Binding an acidic surface on a Campylobacter RepL domain

A surface crowded with carboxylates poses a chemical problem: each is well solvated, and a binder that covers it must compensate for the water it displaces. Our site, on a plasmid replication protein RepL domain-containing protein from Campylobacter, is such a surface. It is largely helical, with leucines and a tyrosine among its acidic side chains.

The target sequence: MDKHNFKFNTLTKLFKKILGEKKTLIMELLVENMDENYLVKYTIKEICDELEVSKPTVIQTFKLLEEKAVLTKIKNGLYKLNLSDEL

The starting binder, a 119-residue nanobody: EVQLVESGGGLVKPGGSLRLSCAASGFTISVNKMAWFRQAPGKEREFVSKIKVSGKTDYADSVKGRFTISRDNAKNSLYLQMNSLRAEDTAVYYCARLAISPASPSDIWGQGTLVTVSS

Residues are numbered sequentially along each chain, with no antibody numbering scheme. All structures and outcomes here are computed predictions, not laboratory measurements.

At the start, the binder's CDR1 loop meets target E32 through T28, V31 and N32, while its K33 forms a salt bridge with target E50. In CDR2, K52, V53, S54 and K56 cover the target from D49 to E52. In CDR3, I100 and S101 lie against target Y42. Each mutant is made from, and compared with, the best design so far, called the current lead.

The first mutant carries S104→Q and S106→N in CDR3. Predicted affinity for the target improves. Binder S104 only grazes target K41 and Y42, whereas the longer glutamine rests against both and hydrogen bonds to the backbone of target N33 and K41. Binder position 106 goes from no stable contact to brushing target N33 and Y42. The amides' extra reach plausibly helps, though their contributions are not separated. Both edits enter the current lead.

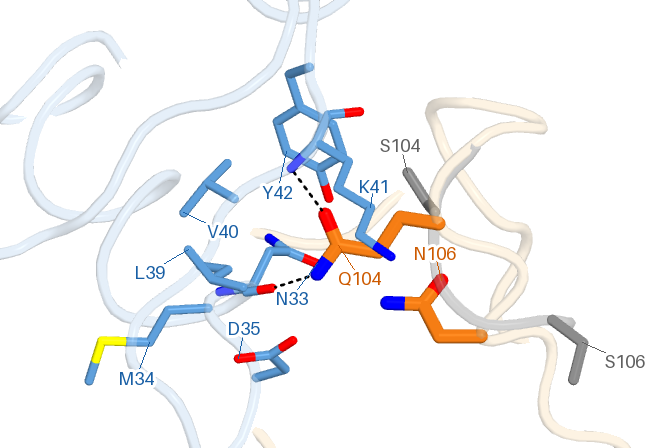
S104→Q and S106→N near target N33, K41 and Y42, with old side chains gray, new ones orange and target residues blue. Each close-up shows one of several predicted models, with close polar atoms joined by dashes; the discussion ignores those that don't recur across predictions.

Taken alone, K56→S in CDR2 is predicted to bind more tightly than the current lead. The lysine's salt bridge with target E52 gives way to a serine hydrogen bond. Binder S54 also gains a hydrogen bond to that glutamate, and binder N106 gains one to target N33. Two short hydroxyl side chains may hold this carboxylate better than one flexible lysine. The edit is kept.

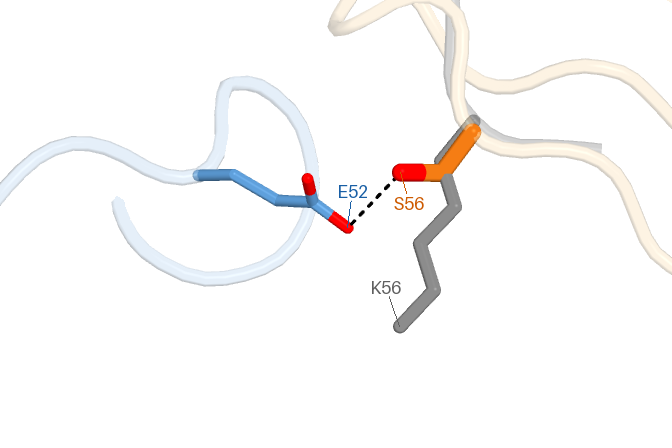
K56→S beside target E52.

Under F27→L and S54→I, modelled binding is far worse. In the current lead, F27 skims target E32, while S54 hydrogen bonds to the target's E50 backbone and to E52. The mutant cannot be placed reliably, so its contacts are unknown. Losing the hydroxyl is one possible cause, but either edit could be responsible, and neither is kept.

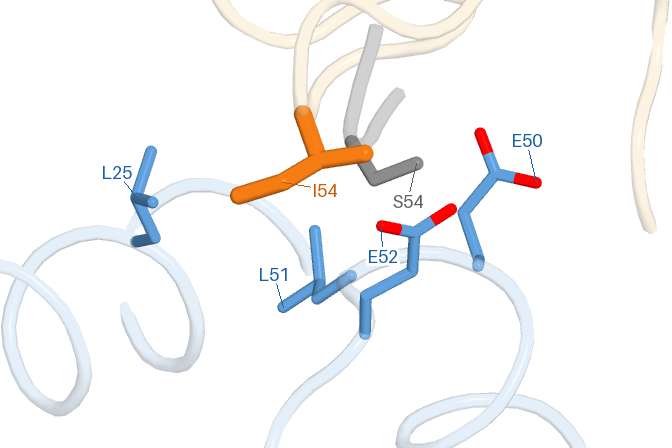
S54→I with target L25, E50, L51 and E52.

As a variant of the current lead, Q104→D with N106→I is expected to be a far weaker binder. The amides' hydrogen bonds to target N33 and K41 vanish, and neither replacement holds a lasting contact. Binder S101 also loses its bond to the target K41 backbone, although binder I100 gains contact with target L29. Neither new side chain can donate a hydrogen bond, which may explain the drop. The pair is discarded.

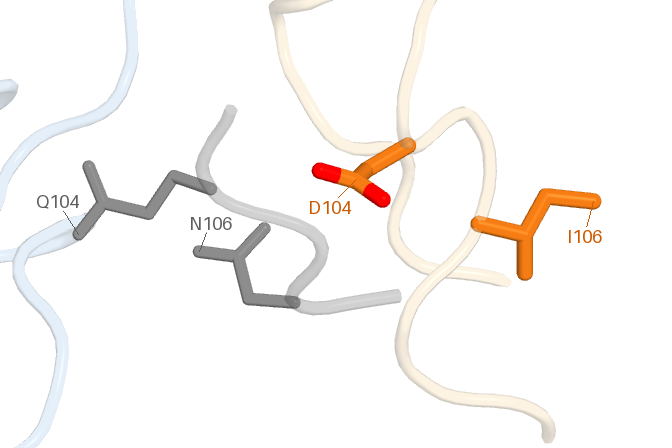
Q104→D and N106→I, with the old binder laid onto the new pose.

The next mutant combines V53→I and S56→Y. Predicted affinity falls sharply. Binder V53 normally fits against target L25, E50 and L51, and S56 bonds to target E52, but no dependable complex emerges after the edits. Both add bulk, so crowding is plausible at either position. The current lead stands.

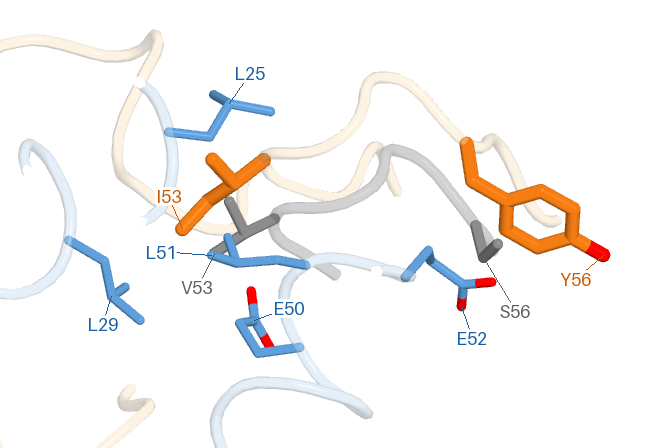
V53→I and S56→Y with target L25, L29, E50, L51 and E52.

Taken together, T28→Y and S54→H are predicted to bind far less tightly. Binder T28 uses its backbone to bond to target E32, and S54 sits close against target L51 and E52. Rings may not fit where these small residues do, but the mutant's placement is uncertain and neither edit can be singled out. Both are dropped.

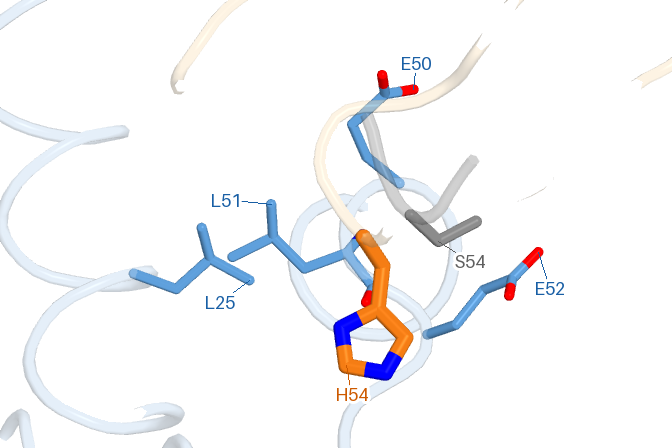
S54→H with target L25, E50, L51 and E52.

Under T28→W and S56→Y, computed binding is far worse. Large aromatics replace the small residues bonded to target E32 and E52, and no clear binding geometry remains. Both mutants containing Y56 fare badly, which casts suspicion on it, but each carries a second edit. The current lead is unchanged.

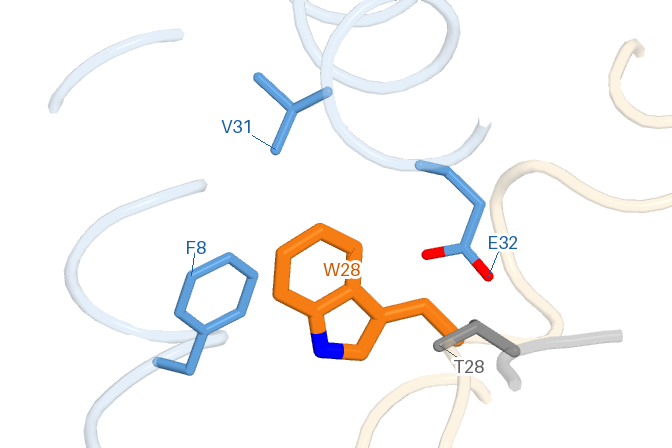
T28→W with target F8, V31 and E32.

As a variant of the current lead, S101→Y is a much weaker predicted binder. The serine touches target Y42 and hydrogen bonds to target E46 and the K41 backbone. Tyrosine yields no trustworthy arrangement. It also has a hydroxyl, but probably holds it too far out to serve the same partners. Serine stays.

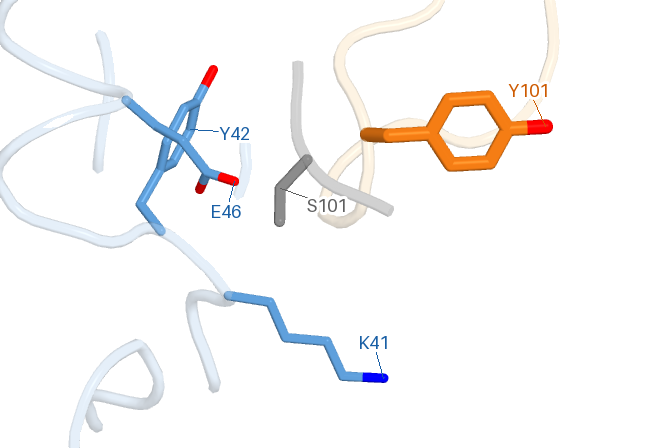
S101→Y with target K41, Y42 and E46.

Next comes F27→R in CDR1. Predicted affinity worsens greatly. Where phenylalanine hardly reaches target E32, arginine adds packing, a salt bridge and a hydrogen bond to its backbone. Other contacts shift: binder N32 switches from target E32 to N33, and binder K52 lets go of target D49 and E50. Phenylalanine may support the loop's shape from within, and it is retained. Notice that a new salt bridge must be judged along with the changes around it.

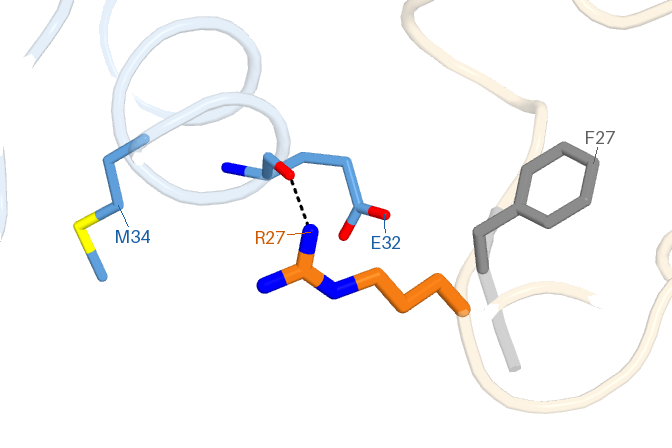
F27→R with target E32 and M34.

On its own, K52→N is expected to bind far less tightly than the current lead. Binder K52 bonds to the target D49 backbone, lies along E50 and pairs with E52. Asparagine, shorter and neutral, presumably cannot span these partners, and the mutant has no reliable docked position. Lysine is kept.

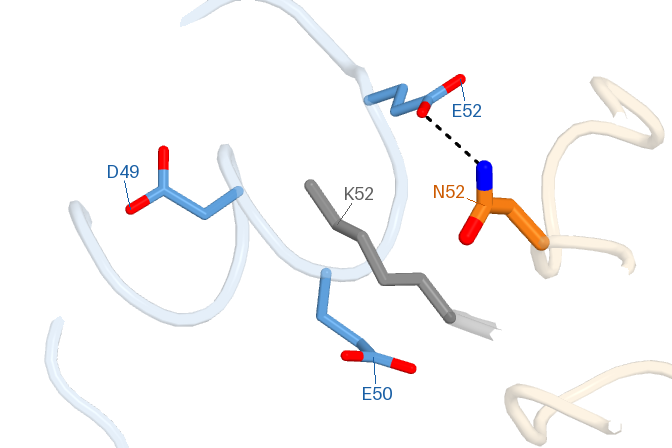
K52→N with target D49, E50 and E52.

Under V31→P, predicted binding is much worse. Binder V31 rests on target E28, L29 and E32, while the proline mutant's contacts cannot be assigned. Proline is similar in size but restricts the backbone and removes its NH, so a distorted CDR1 is a reasonable inference. The edit is set aside.

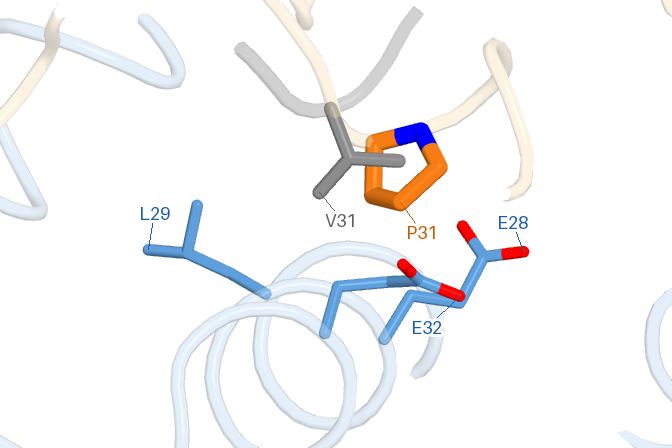
V31→P with target E28, L29 and E32.

Relative to the current lead, K33→E is modelled as a far weaker binder. The edit replaces the positive partner of target E50 with another carboxylate, and no convincing complex results. A lost salt bridge compounded by charge repulsion is the likely reason. Binder K33 remains.

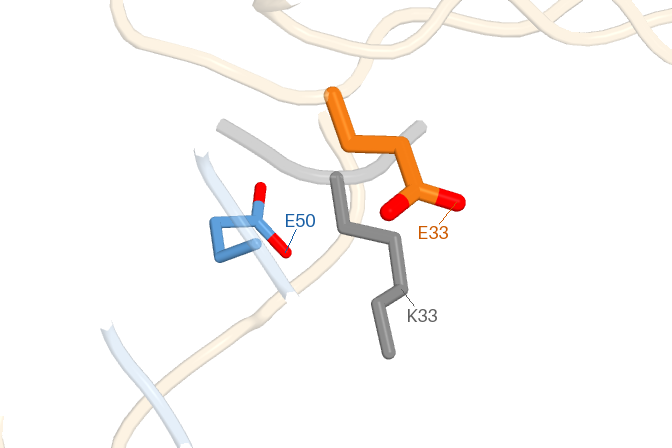
K33→E beside target E50.

Now consider S56→I. Predicted affinity declines. Isoleucine still touches target E52 but cannot make the serine's hydrogen bond, and binder S54 loses its own bond to that glutamate. This supports the idea that the two serines work together around the carboxylate, and S56 is retained.

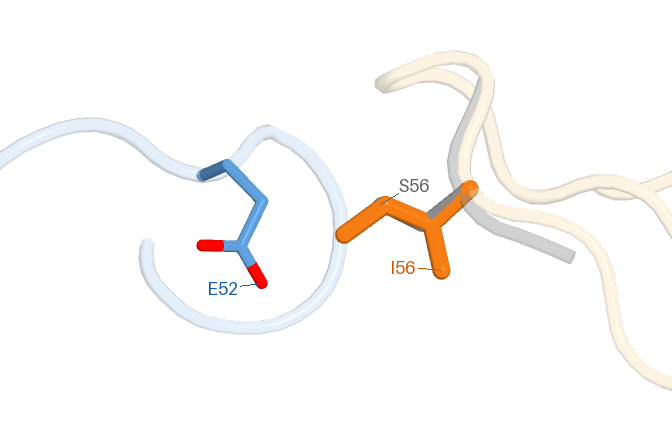
S56→I beside target E52.

Taken alone, V53→E is predicted to bind much less tightly. Valine lies against target L25, L51 and E50, whereas the glutamate mutant has no well-defined placement. A charge here would probably be partly buried against leucines and repelled by the neighbouring acid. Valine stays.

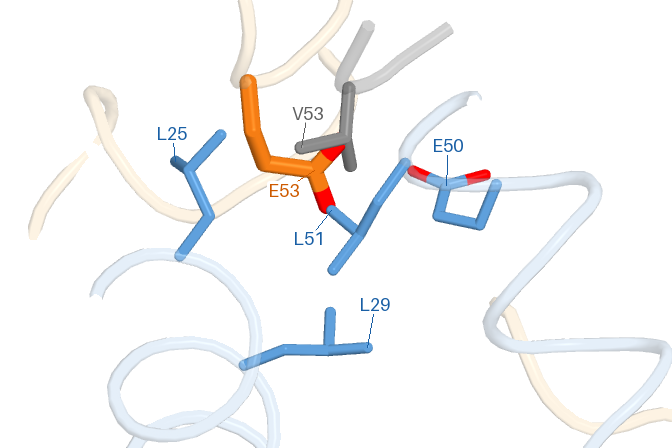
V53→E with target L25, L29, E50 and L51.

Under I100→S, modelled binding is far worse. Isoleucine presses against target Y42 and E50, and with serine the binding geometry becomes uncertain. The loss of nonpolar bulk probably matters, since even an acidic site offers rings and methylene groups to cover. The edit is not kept.

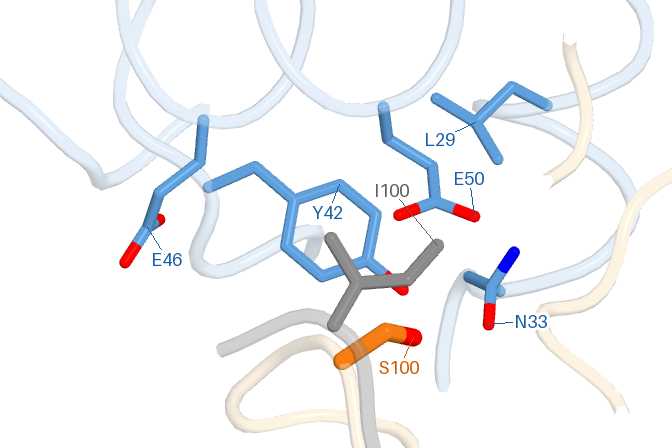
I100→S laid onto the earlier design's pose, with target L29, N33, Y42, E46 and E50.

As a variant of the current lead, Q104→K is expected to be a much weaker binder. Glutamine's bonds to the backbone of target N33 and K41 disappear, and lysine merely brushes target N33 and Y42. Binder N106 loses its bond to target N33, and binder V31 its contact with target L29. An amide can both donate and accept hydrogen bonds, which appears to count for more here than positive charge. Glutamine remains.

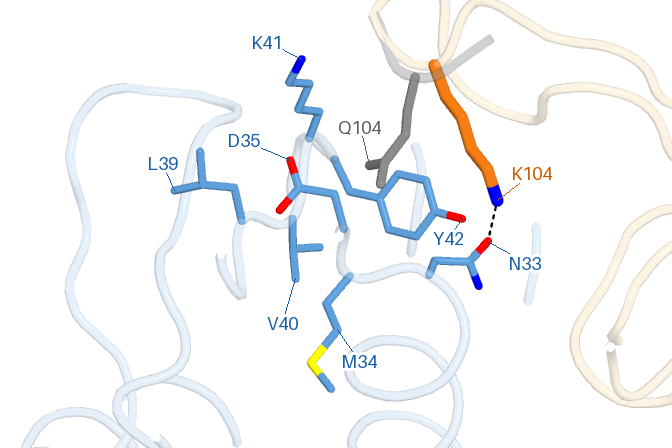
Q104→K near target N33, K41 and Y42.

The next edit is F27→N. Predicted affinity drops steeply. Old and new side chains alike only skim target E32. Binder T28 gains a hydrogen bond to that residue and binder N106 loses one to target N33, which hardly explains so large an effect. As with arginine, a structural role for phenylalanine is possible. The current lead stands.

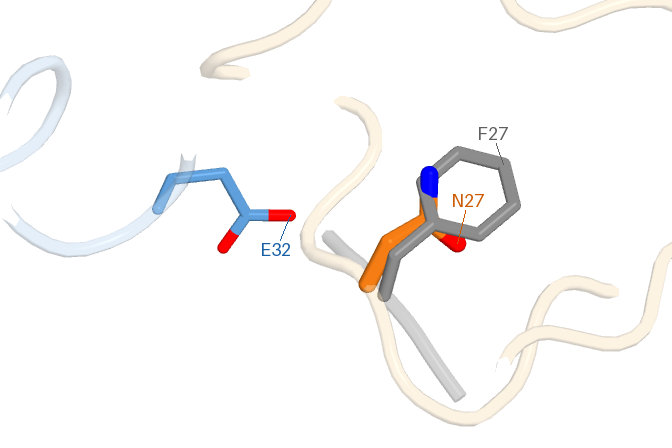
F27→N beside target E32.

By itself, V31→L is predicted to bind more tightly than the current lead. Leucine keeps valine's contacts with target E28 and E32 but not L29, and binder V53 loses touch with target L25. The longer side chain may fit the helix surface better, though the contacts do not account for the gain. This mutant becomes the current lead.

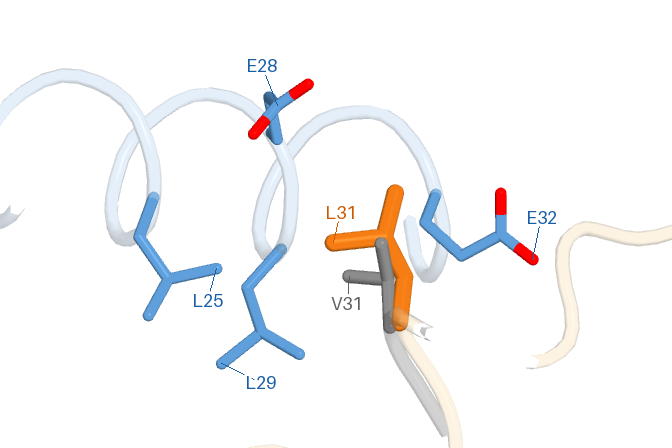
V31→L with target L25, E28, L29 and E32.

Under V53→Y, computed binding is far worse. Valine nestles against target E50 and L51 and bonds to E50 through its backbone, while the tyrosine mutant cannot be positioned with confidence. The ring is probably too large for such a close approach, and the edit is dropped.

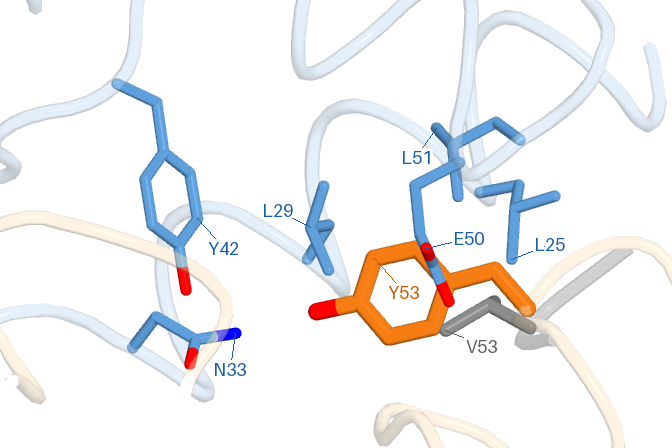
V53→Y laid onto the earlier design's pose, near target L25, L29, Y42, E50 and L51.

The best design overall carries V31→L, K56→S, S104→Q and S106→N. It is predicted to bind far better than the start, and its interface is modelled with confidence.

Its sequence: EVQLVESGGGLVKPGGSLRLSCAASGFTISLNKMAWFRQAPGKEREFVSKIKVSGSTDYADSVKGRFTISRDNAKNSLYLQMNSLRAEDTAVYYCARLAISPAQPNDIWGQGTLVTVSS

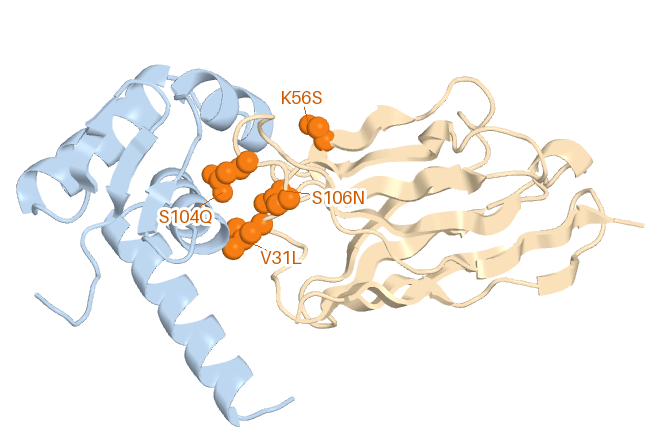
The whole final complex, with the target pale blue, the binder pale orange and the side chains that differ from the start as orange spheres.

Against this target, the predictions favor positive charge in particular places: binder K33 facing target E50, and binder K52 reaching across target D49 to E52. Elsewhere they favor neutral hydrogen bonding groups of suitable length. Binder S54 and S56 share target E52, binder S101 links target E46 with the K41 backbone, and binder Q104, accompanied by N106, reaches the backbone of target N33 and K41. Binder T28 and N32 hold target E32, although neither is varied alone. For packing, the preferred binder residues are aliphatic, with leucine at 31, a compact valine at 53 and isoleucine at 100. Phenylalanine is favored at 27 despite its slight contact.

The predictions argue against acids at binder positions 33 and 53, tyrosine at 53 and 101, proline at 31, isoleucine at 56, and short polar replacements at 52 and 100. Aromatics at 28, 54 and 56 are suspect, but only on the evidence of paired edits. Nor does the acidic surface reward positive charge everywhere: arginine at 27 and lysine at 56 or 104 are all predicted to do worse than a well-fitted neutral side chain.